The binder covers a shallow surface on a SnoaL-like domain-containing protein from the Terrabacteria group. Helices supply a tyrosine, a glutamate and several small side chains, while neighbouring loops are rich in glycine and proline. All structures and binding effects described here are computed and would need confirming by experiment.

Target sequence: MSTDVVRTWKALWDGDYSVAASLIDPGIQVHASMADGSDGSEIKGVEGMVGWIGQIRGPSPDLTFEIEVGPIAQDNLIALRWRATGTYAGGFPGANAPAGTQIDFTGIDILRVRDGRVVEYWLNSDMQRLFRQLHVQG

Starting binder sequence: GKKKLKKKLKKFKKKADKIIDKFMKKAKKSPNPFEVVGLKAKVFGSMAVILYRFGPNAPPEDRKEFRKQYRKQYEKFQKKFAKLLKKYSQ

This is the structural model for those sequences.
């Protein structure tokens, strides 16, 4: 059960948006520390999730997520630690790194699942590591 | 058949080109390179949503063709934006 959701979740973050409608609950609540200081609460529905993932993937279209730890499941919650790797193609706000720079950073997802759909999502990622890799100002 | 898919791909290309053109107009008017890069992020999000809208409702074989067209639009946009960003590195 948790393995199927996690496999599909990885596929979504790897850019296979064809799984989004069956995986994401339309009422999904997102909790994420965004670069602009917002908390992800403006991300609404399946299209909001797809748009947000597209923004994240845009600077590195070969971005790939691998699970380093987990999934760890209890009740309706799934936690996992991932590692994202890719090649920077430009376009990250404030970045001074050239295209071709390697991206390699980690994070943790916590998913609340109901009827095989993600209804709530907490994201914490090592953005400072990414910012250092991309030479982001500030 | 082939005419139906070709027409849908043309519609997808047109929508993607319209998004790219709209943001490129805004980017060309901006004196601030950070605003220009921020506009690029919005293009990526919008193009992902367009791909999502065409992909899930298409037969599996057709989804591959939409992904191919998306890649073409992505590469076109990347080239245009790379040229624009060079004017800020002078």
């Amino acid at each position: 059960m948790s393995t199927d959701v996690v496999r599909t979740w990885k596929a979504l973050w790897d850019g296979d948006y064809s799984v989004a409608a069956s995986l994401i609950d339309p009422g999904i609540q997102v909790h994420a520390s965004m670069a602009d200081g917002s908390d992800g609460s403006e991300i609404k529905g399946v299209e909001g999730m797809v748009g947000w993932i597209g923004q994240i993937r845009g600077p590195s279209p070969d971005l790939t997520f691998e699970i380093e730890v987990g999934p760890i499941a209890q009740d309706n919650l799934i936690a996992l630690r991932w590692r994202a790797t890719g090649t920077y193609a430009g376009g990250f706000p404030g970045a001074n790194a050239p295209a071709g720079t390697q991206i390699d950073f980690t994070g943790i997802d916590i998913l609340r699942v109901r009827d095989g759909r993600v209804v709530e999502y907490w994201l914490n990622s090592d953005m400072q590591r990414l910012f250092r890799q991309l030479h982001v100002q500030g | 058949g082939k005419k139906k898919l070709k027409k849908k791909l043309k519609k997808f290309k047109k929508k993607a080109d319209k998004i790219i053109d709209k943001f490129m107009k805004k980017a060309k008017k901006s004196p601030n390179p950070f605003e220009v890069v921020g506009l690029k992020a919005k293009v990526f999000g919008s193009m992902a949503v367009i791909l999502y809208r065409f992909g899930p409702n298409a037969p599996p074989e057709d989804r591959k063709e939409f992904r191919k067209q998306y890649r073409k639009q992505y590469e076109k946009f990347q080239k245009k934006f790379a040229k624009l960003l060079k004017k800020y590195s002078q």

The starting design is a 90-residue minibinder that meets the target through its second and third helices. Each candidate carries substitutions in the binder and is compared with the baseline, the best design up to that point.

## Candidate 1: positions 34 and 56

With Phe34 to Met and Pro56 to Phe, the predicted interface is far more stable. Both lie in helix 2. Phe34 rests against target Gly94, whereas methionine only grazes Pro93. Pro56 skims target Ser18, whereas phenylalanine settles onto Ala21. Added nonpolar coverage and the removal of a helix-disrupting proline may help, though neither substitution is isolated. Both enter the baseline.

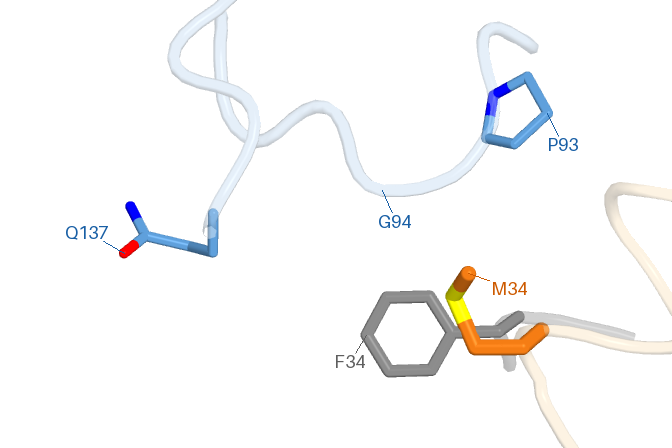
Phe34 to Met near target Pro93, Gly94 and Gln137, with the old side chain gray, the new one orange and target residues blue. Here and below, any dashes link polar atoms that lie close in one sampled model; the text counts only contacts that most of the models share.

## Candidate 2: positions 37, 42 and 74

In silico, Val37 to Ile, Lys42 to Glu and Tyr74 to Asn should lower affinity. The first two, in helix 2, leave their contacts unchanged. In helix 3, Tyr74 hydrogen-bonds to the backbone of target Gly58 and lies against Pro61, and the shorter asparagine scarcely reaches either. Binder Gln78 also loses its hydrogen bond to the backbone of target Ala89.

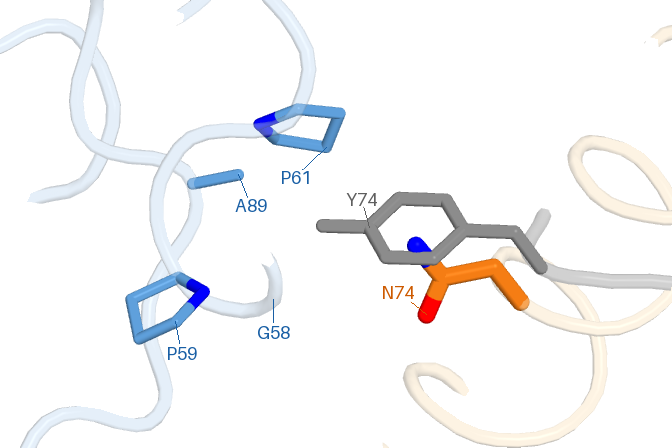
Tyr74 to Asn beside target Gly58, Pro59, Pro61 and Ala89.

## Candidate 3: positions 63 and 74

Arg63 to Asn with Tyr74 to Ser is a predicted setback. Asn63, in helix 3, retains little of arginine's contact with target Ser18. Ser74 loses steady contact altogether, and the binder's Gln78 hydrogen bond disappears again. Together with the previous candidate, this suggests that tyrosine's reach helps hold helix 3 against the target.

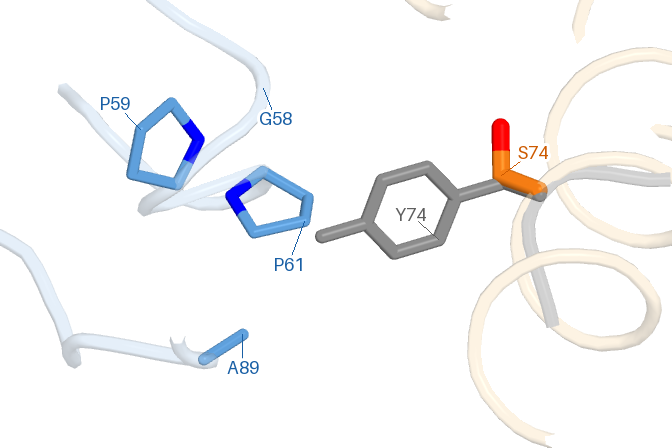
Tyr74 to Ser beside target Gly58, Pro59, Pro61 and Ala89.

## Candidate 4: position 55

Versus the baseline, Gly55 to Val is predicted to bind better. The helix 2 glycine makes no steady contact, while valine nestles against target Tyr17 and Ser18. A compact hydrophobic side chain probably fills vacant space beside the aromatic ring. Val55 is carried forward.

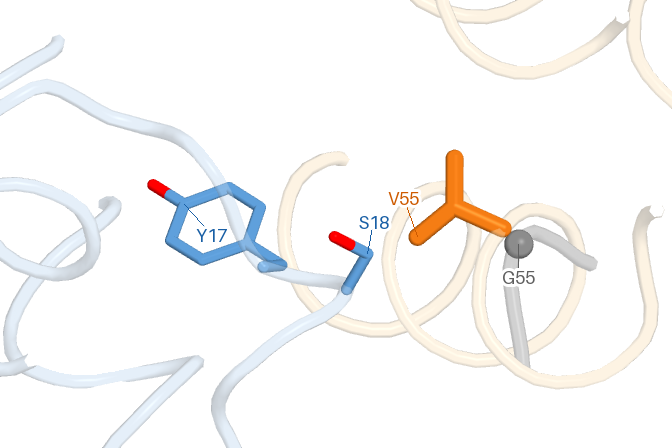
Gly55 to Val beside target Tyr17 and Ser18.

## Candidate 5: positions 40 and 42

After Lys40 to Leu and Lys42 to Met, the modelled interface is far less stable. Leucine keeps lysine's contact with target Gly91, methionine loses a faint one with Gln55, and binder Val55 leaves target Tyr17. These modest shifts do not explain so large a decline.

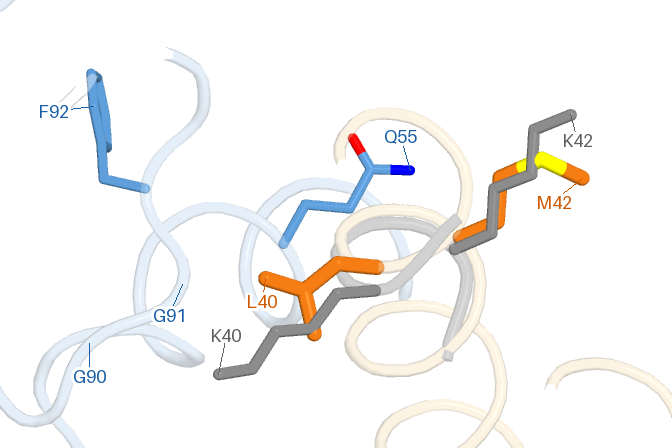
Lys40 to Leu and Lys42 to Met near target Gln55, Gly90, Gly91 and Phe92.

## Candidate 6: positions 52 and 63

In silico, Tyr52 to Asn with Arg63 to Gln should lower affinity sharply. The binder can no longer be placed reliably on the target. In the baseline, Tyr52 of helix 2 spans target Tyr17, Ala20, Ala21, Val46, Glu47 and Val50. A small amide could hardly cover this largely nonpolar patch, although the change at 63, opposite target Ser18, may contribute.

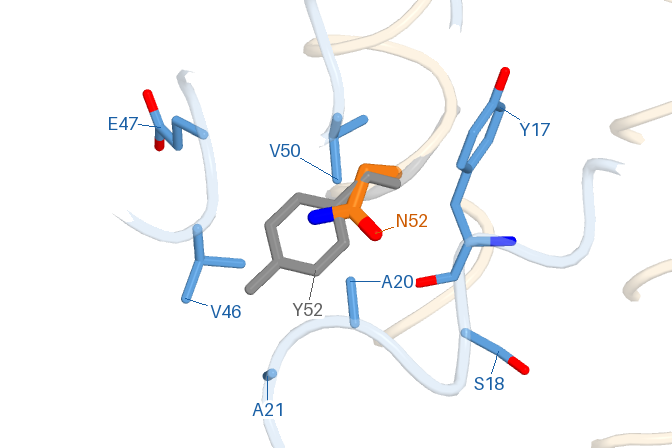
Tyr52 to Asn among target Tyr17, Ser18, Ala20, Ala21, Val46, Glu47 and Val50.

## Candidate 7: positions 37, 41 and 44

Val37 to Thr, Ala41 to Ser and Phe44 to Asn together are a predicted improvement. Along helix 2, Thr37 extends valine's contact with target Gly91 to Phe92 and Pro93. Ser41 brushes target Gln55 as alanine does, and Asn44 keeps target Gly58 but gives up Pro59. Binder Met34 and Phe81 gain contacts with the target's Gly91 to Pro93 loop. Modest polar side chains may suit the exposed backbone here, but the credit cannot be divided. All three join the baseline.

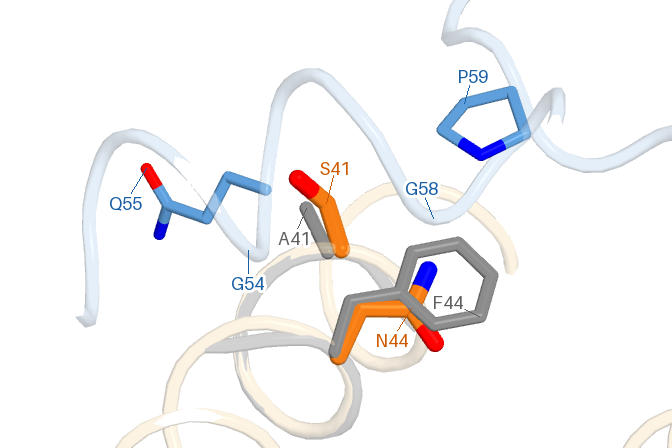
Phe44 to Asn and Ala41 to Ser near target Gly54, Gln55, Gly58 and Pro59.

## Candidate 8: position 78

Against the baseline, Gln78 to Arg is expected to bind worse. Glutamine's amide hydrogen-bonds to the backbone of target Ala89, whereas arginine finds no steady partner. Binder Thr37 also parts from target Gly91 and Phe92, and Tyr74 from target Pro61. The cost may lie in this wider loosening as much as in the lost bond.

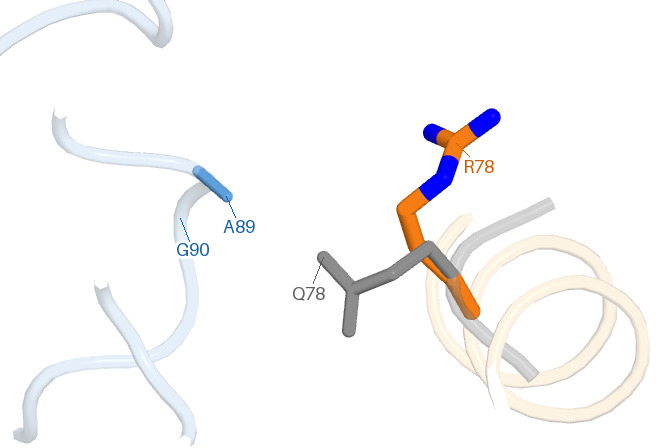
Gln78 to Arg beside target Ala89 and Gly90.

## Candidate 9: position 6

With Lys6 to Met, the computed interface is about as stable as before. Neither side chain at this helix 1 position makes steady contact with the target, which probably explains the indifference. Lys6 stays.

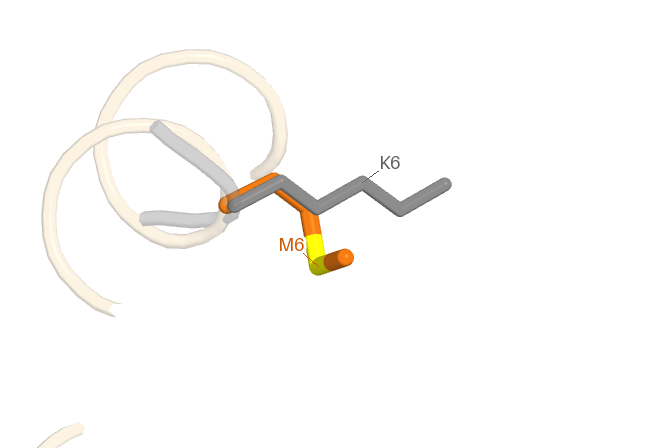
Lys6 to Met, with no target residue close enough to be drawn.

## Candidate 10: positions 45 and 78

In silico, Gly45 to Glu with Gln78 to Trp should greatly lower affinity. Gly45, in helix 2, lightly meets target Gly51, Gly54 and Gln55, while glutamate presses on Gly51. Tryptophan trades the bond to target Ala89 for contact with Gly90. Binder Met34 and Thr37 both lose loop contacts, suggesting that the added bulk props the surfaces apart.

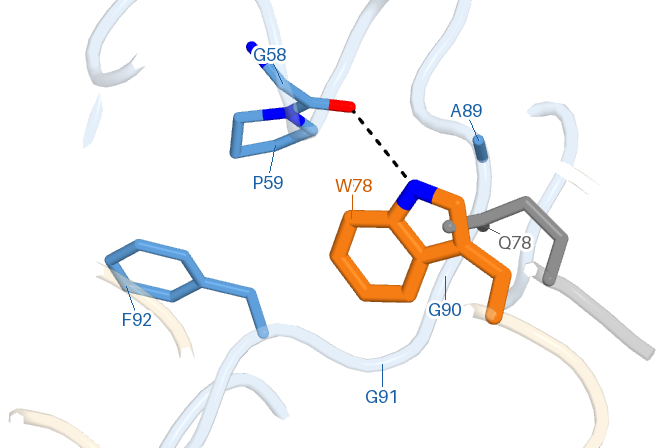
Gln78 to Trp near target Gly58, Pro59, Ala89, Gly90, Gly91 and Phe92.

## Candidate 11: positions 51, 53 and 63

Leu51 to Arg, Arg53 to Glu and Arg63 to Ile amount to a major predicted setback. No dependable binding arrangement emerges. In the baseline, Leu51 leans on target Tyr17, Arg53 forms a salt bridge with Glu47, and Arg63 meets Ser18. A charge at the hydrophobic contact, or an acid facing another acid, could each be costly, and the change at 63 may add to it.

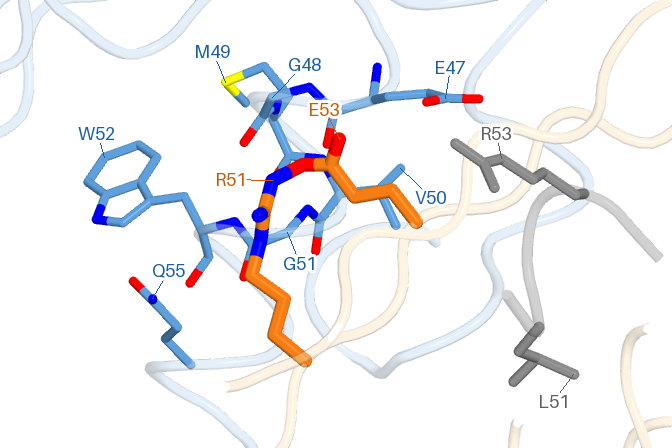
Leu51 to Arg and Arg53 to Glu, laid onto the earlier design's pose, near target Glu47, Val50, Gly51 and Gln55.

## Candidate 12: positions 44 and 45

Relative to the baseline, Asn44 to Ser with Gly45 to Asn is predicted to bind far worse. Serine weakens the contact with target Gly58. Asn45 lies against target Gly51 and gains a hydrogen bond to Gln55, yet binder Met34, Thr37 and Val49 all shed contacts. As with glutamate, a side chain at 45 may obstruct the close approach that glycine allows.

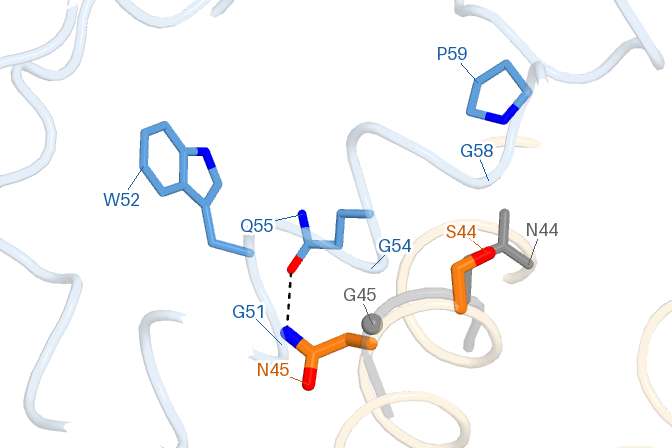
Gly45 to Asn and Asn44 to Ser near target Gly51, Gly54, Gln55 and Gly58.

## Candidate 13: positions 21 and 34

After Asp21 to Lys and Met34 to Leu, the modelled interface is about as stable as before. Position 21, in helix 1, has no steady target contact with either charge. Leucine keeps methionine's contact with target Pro93 but loses Gly94, and binder Lys40 leaves target Gly91. Neither substitution is retained.

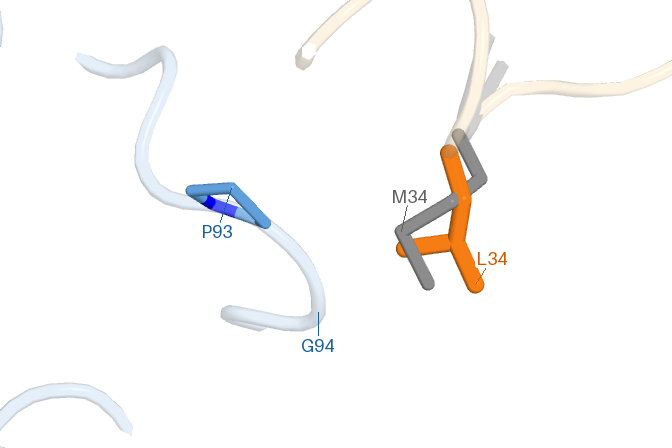
Met34 to Leu beside target Pro93 and Gly94.

## Candidate 14: positions 41 and 63

In silico, Ser41 to Asp with Arg63 to Lys should lower affinity. Lysine preserves the contact with target Ser18 and adds a hydrogen bond. Aspartate, however, brings a charge near target Gly91 and Pro93, with no evident partner. Binder Thr37 and Val55 also lose contacts, perhaps outweighing the new bond.

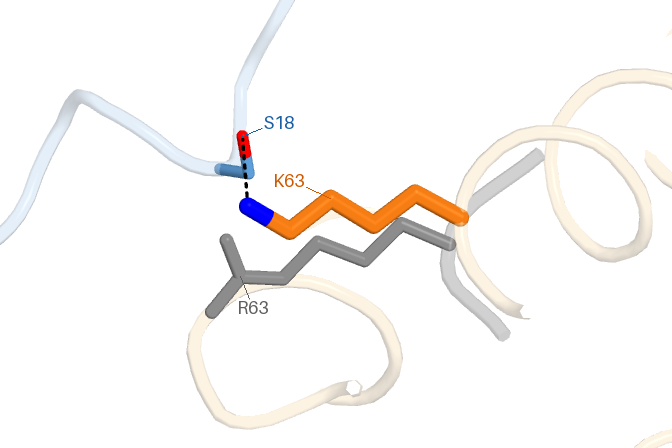
Arg63 to Lys beside target Ser18.

## Candidate 15: position 34

Met34 to Leu alone is predicted to be a wash. Leucine again holds target Pro93 without Gly94, while binder Thr37 loses target Phe92 and Pro93. Either aliphatic side chain seems adequate against the proline ring. Met34 stays.

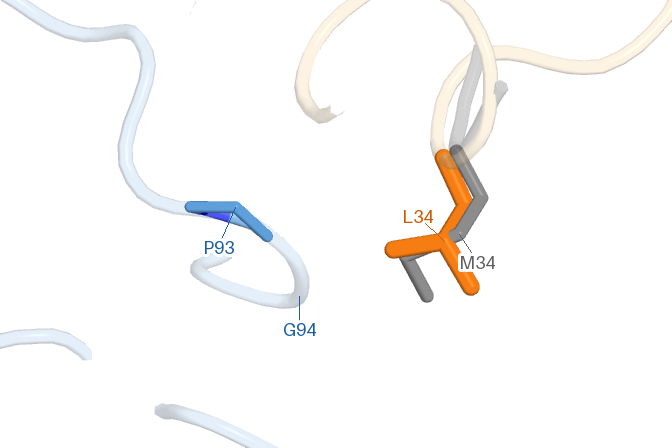
Met34 to Leu beside target Pro93 and Gly94.

## Candidate 16: positions 40 and 77

Versus the baseline, Lys40 to Gln with Phe77 to Met is expected to bind better. Glutamine only skirts target Gly90 and Gly91, loosening lysine's contact with Gly91, and position 77 in helix 3 has no steady target contact before or after. Binder Thr37 and Phe81 also lose loop contacts, so the contacts do not account for the gain. Both substitutions enter the baseline.

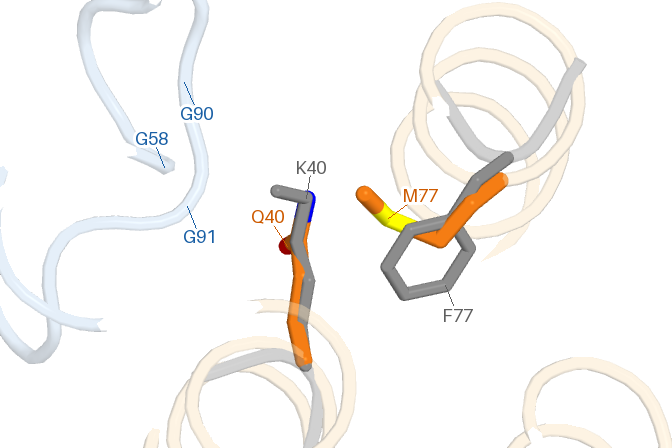
Lys40 to Gln and Phe77 to Met near target Gly58, Gly90 and Gly91.

## Candidate 17: positions 37 and 51

With Thr37 to Leu and Leu51 to Tyr, the predicted interface is less stable. Leu37 still meets target Gly91 and Pro93, and Tyr51 still meets Tyr17. Binder Arg53 gains contact with target Glu47, but Ala48 leaves target Val50. The larger side chains reach no new partners and may shift helix 2 unfavourably.

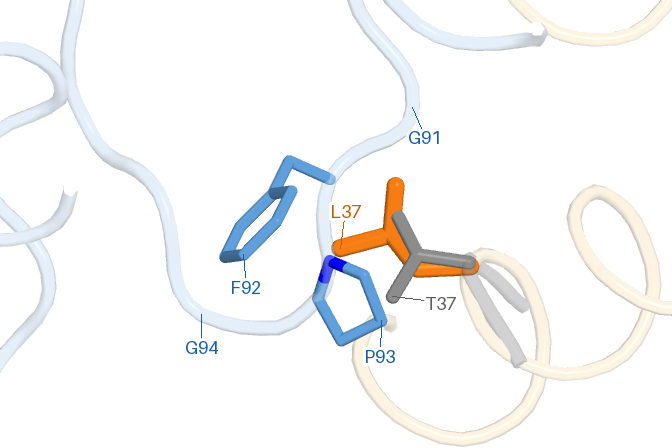
Thr37 to Leu beside target Gly91, Phe92, Pro93 and Gly94.

## Candidate 18: positions 47 and 78

In silico, Met47 to Leu with Gln78 to Arg should leave affinity about unchanged. Binder position 47, in helix 2, has no steady target contact either way. Arginine again forfeits the hydrogen bond to target Ala89, but the surrounding contacts now survive. The newer baseline or Leu47 may cushion the change, so the bond appears dispensable in this setting. Neither substitution is kept.

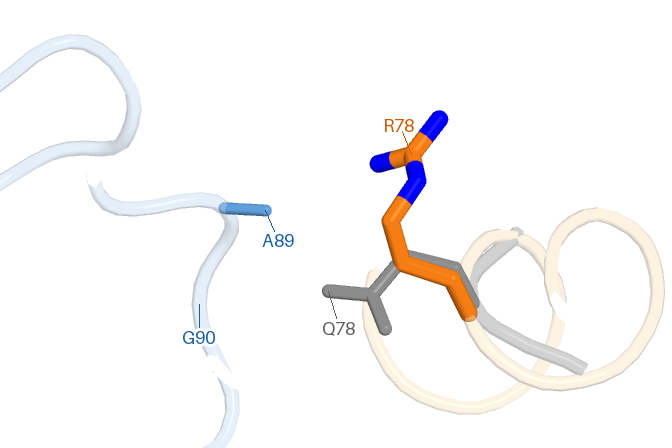
Gln78 to Arg beside target Ala89 and Gly90.

## Candidate 19: position 53

Arg53 to Asn is likely neutral for predicted binding. A hydrogen bond replaces the salt bridge to target Glu47, suggesting that an uncharged donor serves about as well as a positive charge. Arg53 stays.

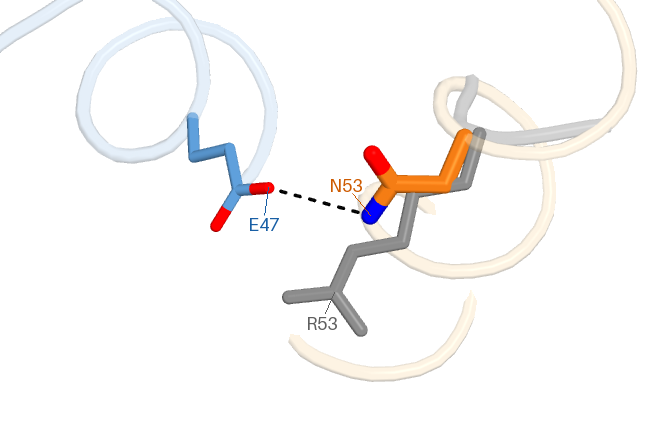
Arg53 to Asn beside target Glu47.

## What the target wants from a binder

The best design is candidate 16, which has a confidently modelled interface and is predicted to bind far better than the start. It carries Phe34 to Met, Val37 to Thr, Lys40 to Gln, Ala41 to Ser, Phe44 to Asn, Gly55 to Val, Pro56 to Phe and Phe77 to Met.

Final binder sequence: GKKKLKKKLKKFKKKADKIIDKFMKKAKKSPNPMEVTGLQSKVNGSMAVILYRFVFNAPPEDRKEFRKQYRKQYEKMQKKFAKLLKKYSQ

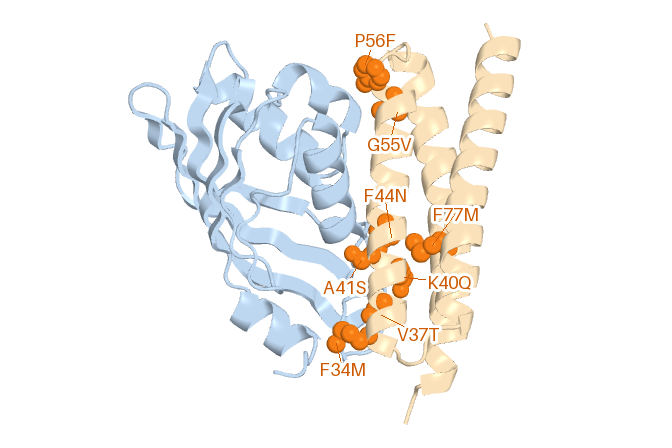
The final complex, with the target pale blue, the binder pale orange and side chains that differ from the start as orange spheres.

The predictions favor a hydrophobic face on helix 2 over target Tyr17 and Val50, with binder Tyr52 at its centre, flanked by Ala48, Val49, Leu51 and Val55. Binder position 53 suits a hydrogen-bond donor, charged or neutral, for target Glu47. Against the target's Gly91 to Pro93 loop, they favor methionine or leucine at 34 and a compact threonine at 37. Binder Asn44 covers target Gly58, with glycine beside it at 45. On helix 3, Arg63 meets target Ser18, while Tyr74 and, less critically, Gln78 bond to exposed target backbone.

The predictions discourage small replacements for Tyr52 or Tyr74, a side chain at 45, bulk at 37, 51 or 78, acids at 41 or 53, and hydrophobic residues at 40 and 42 together. Most of these warnings rest on combined substitutions, so the blame on any single position remains an inference.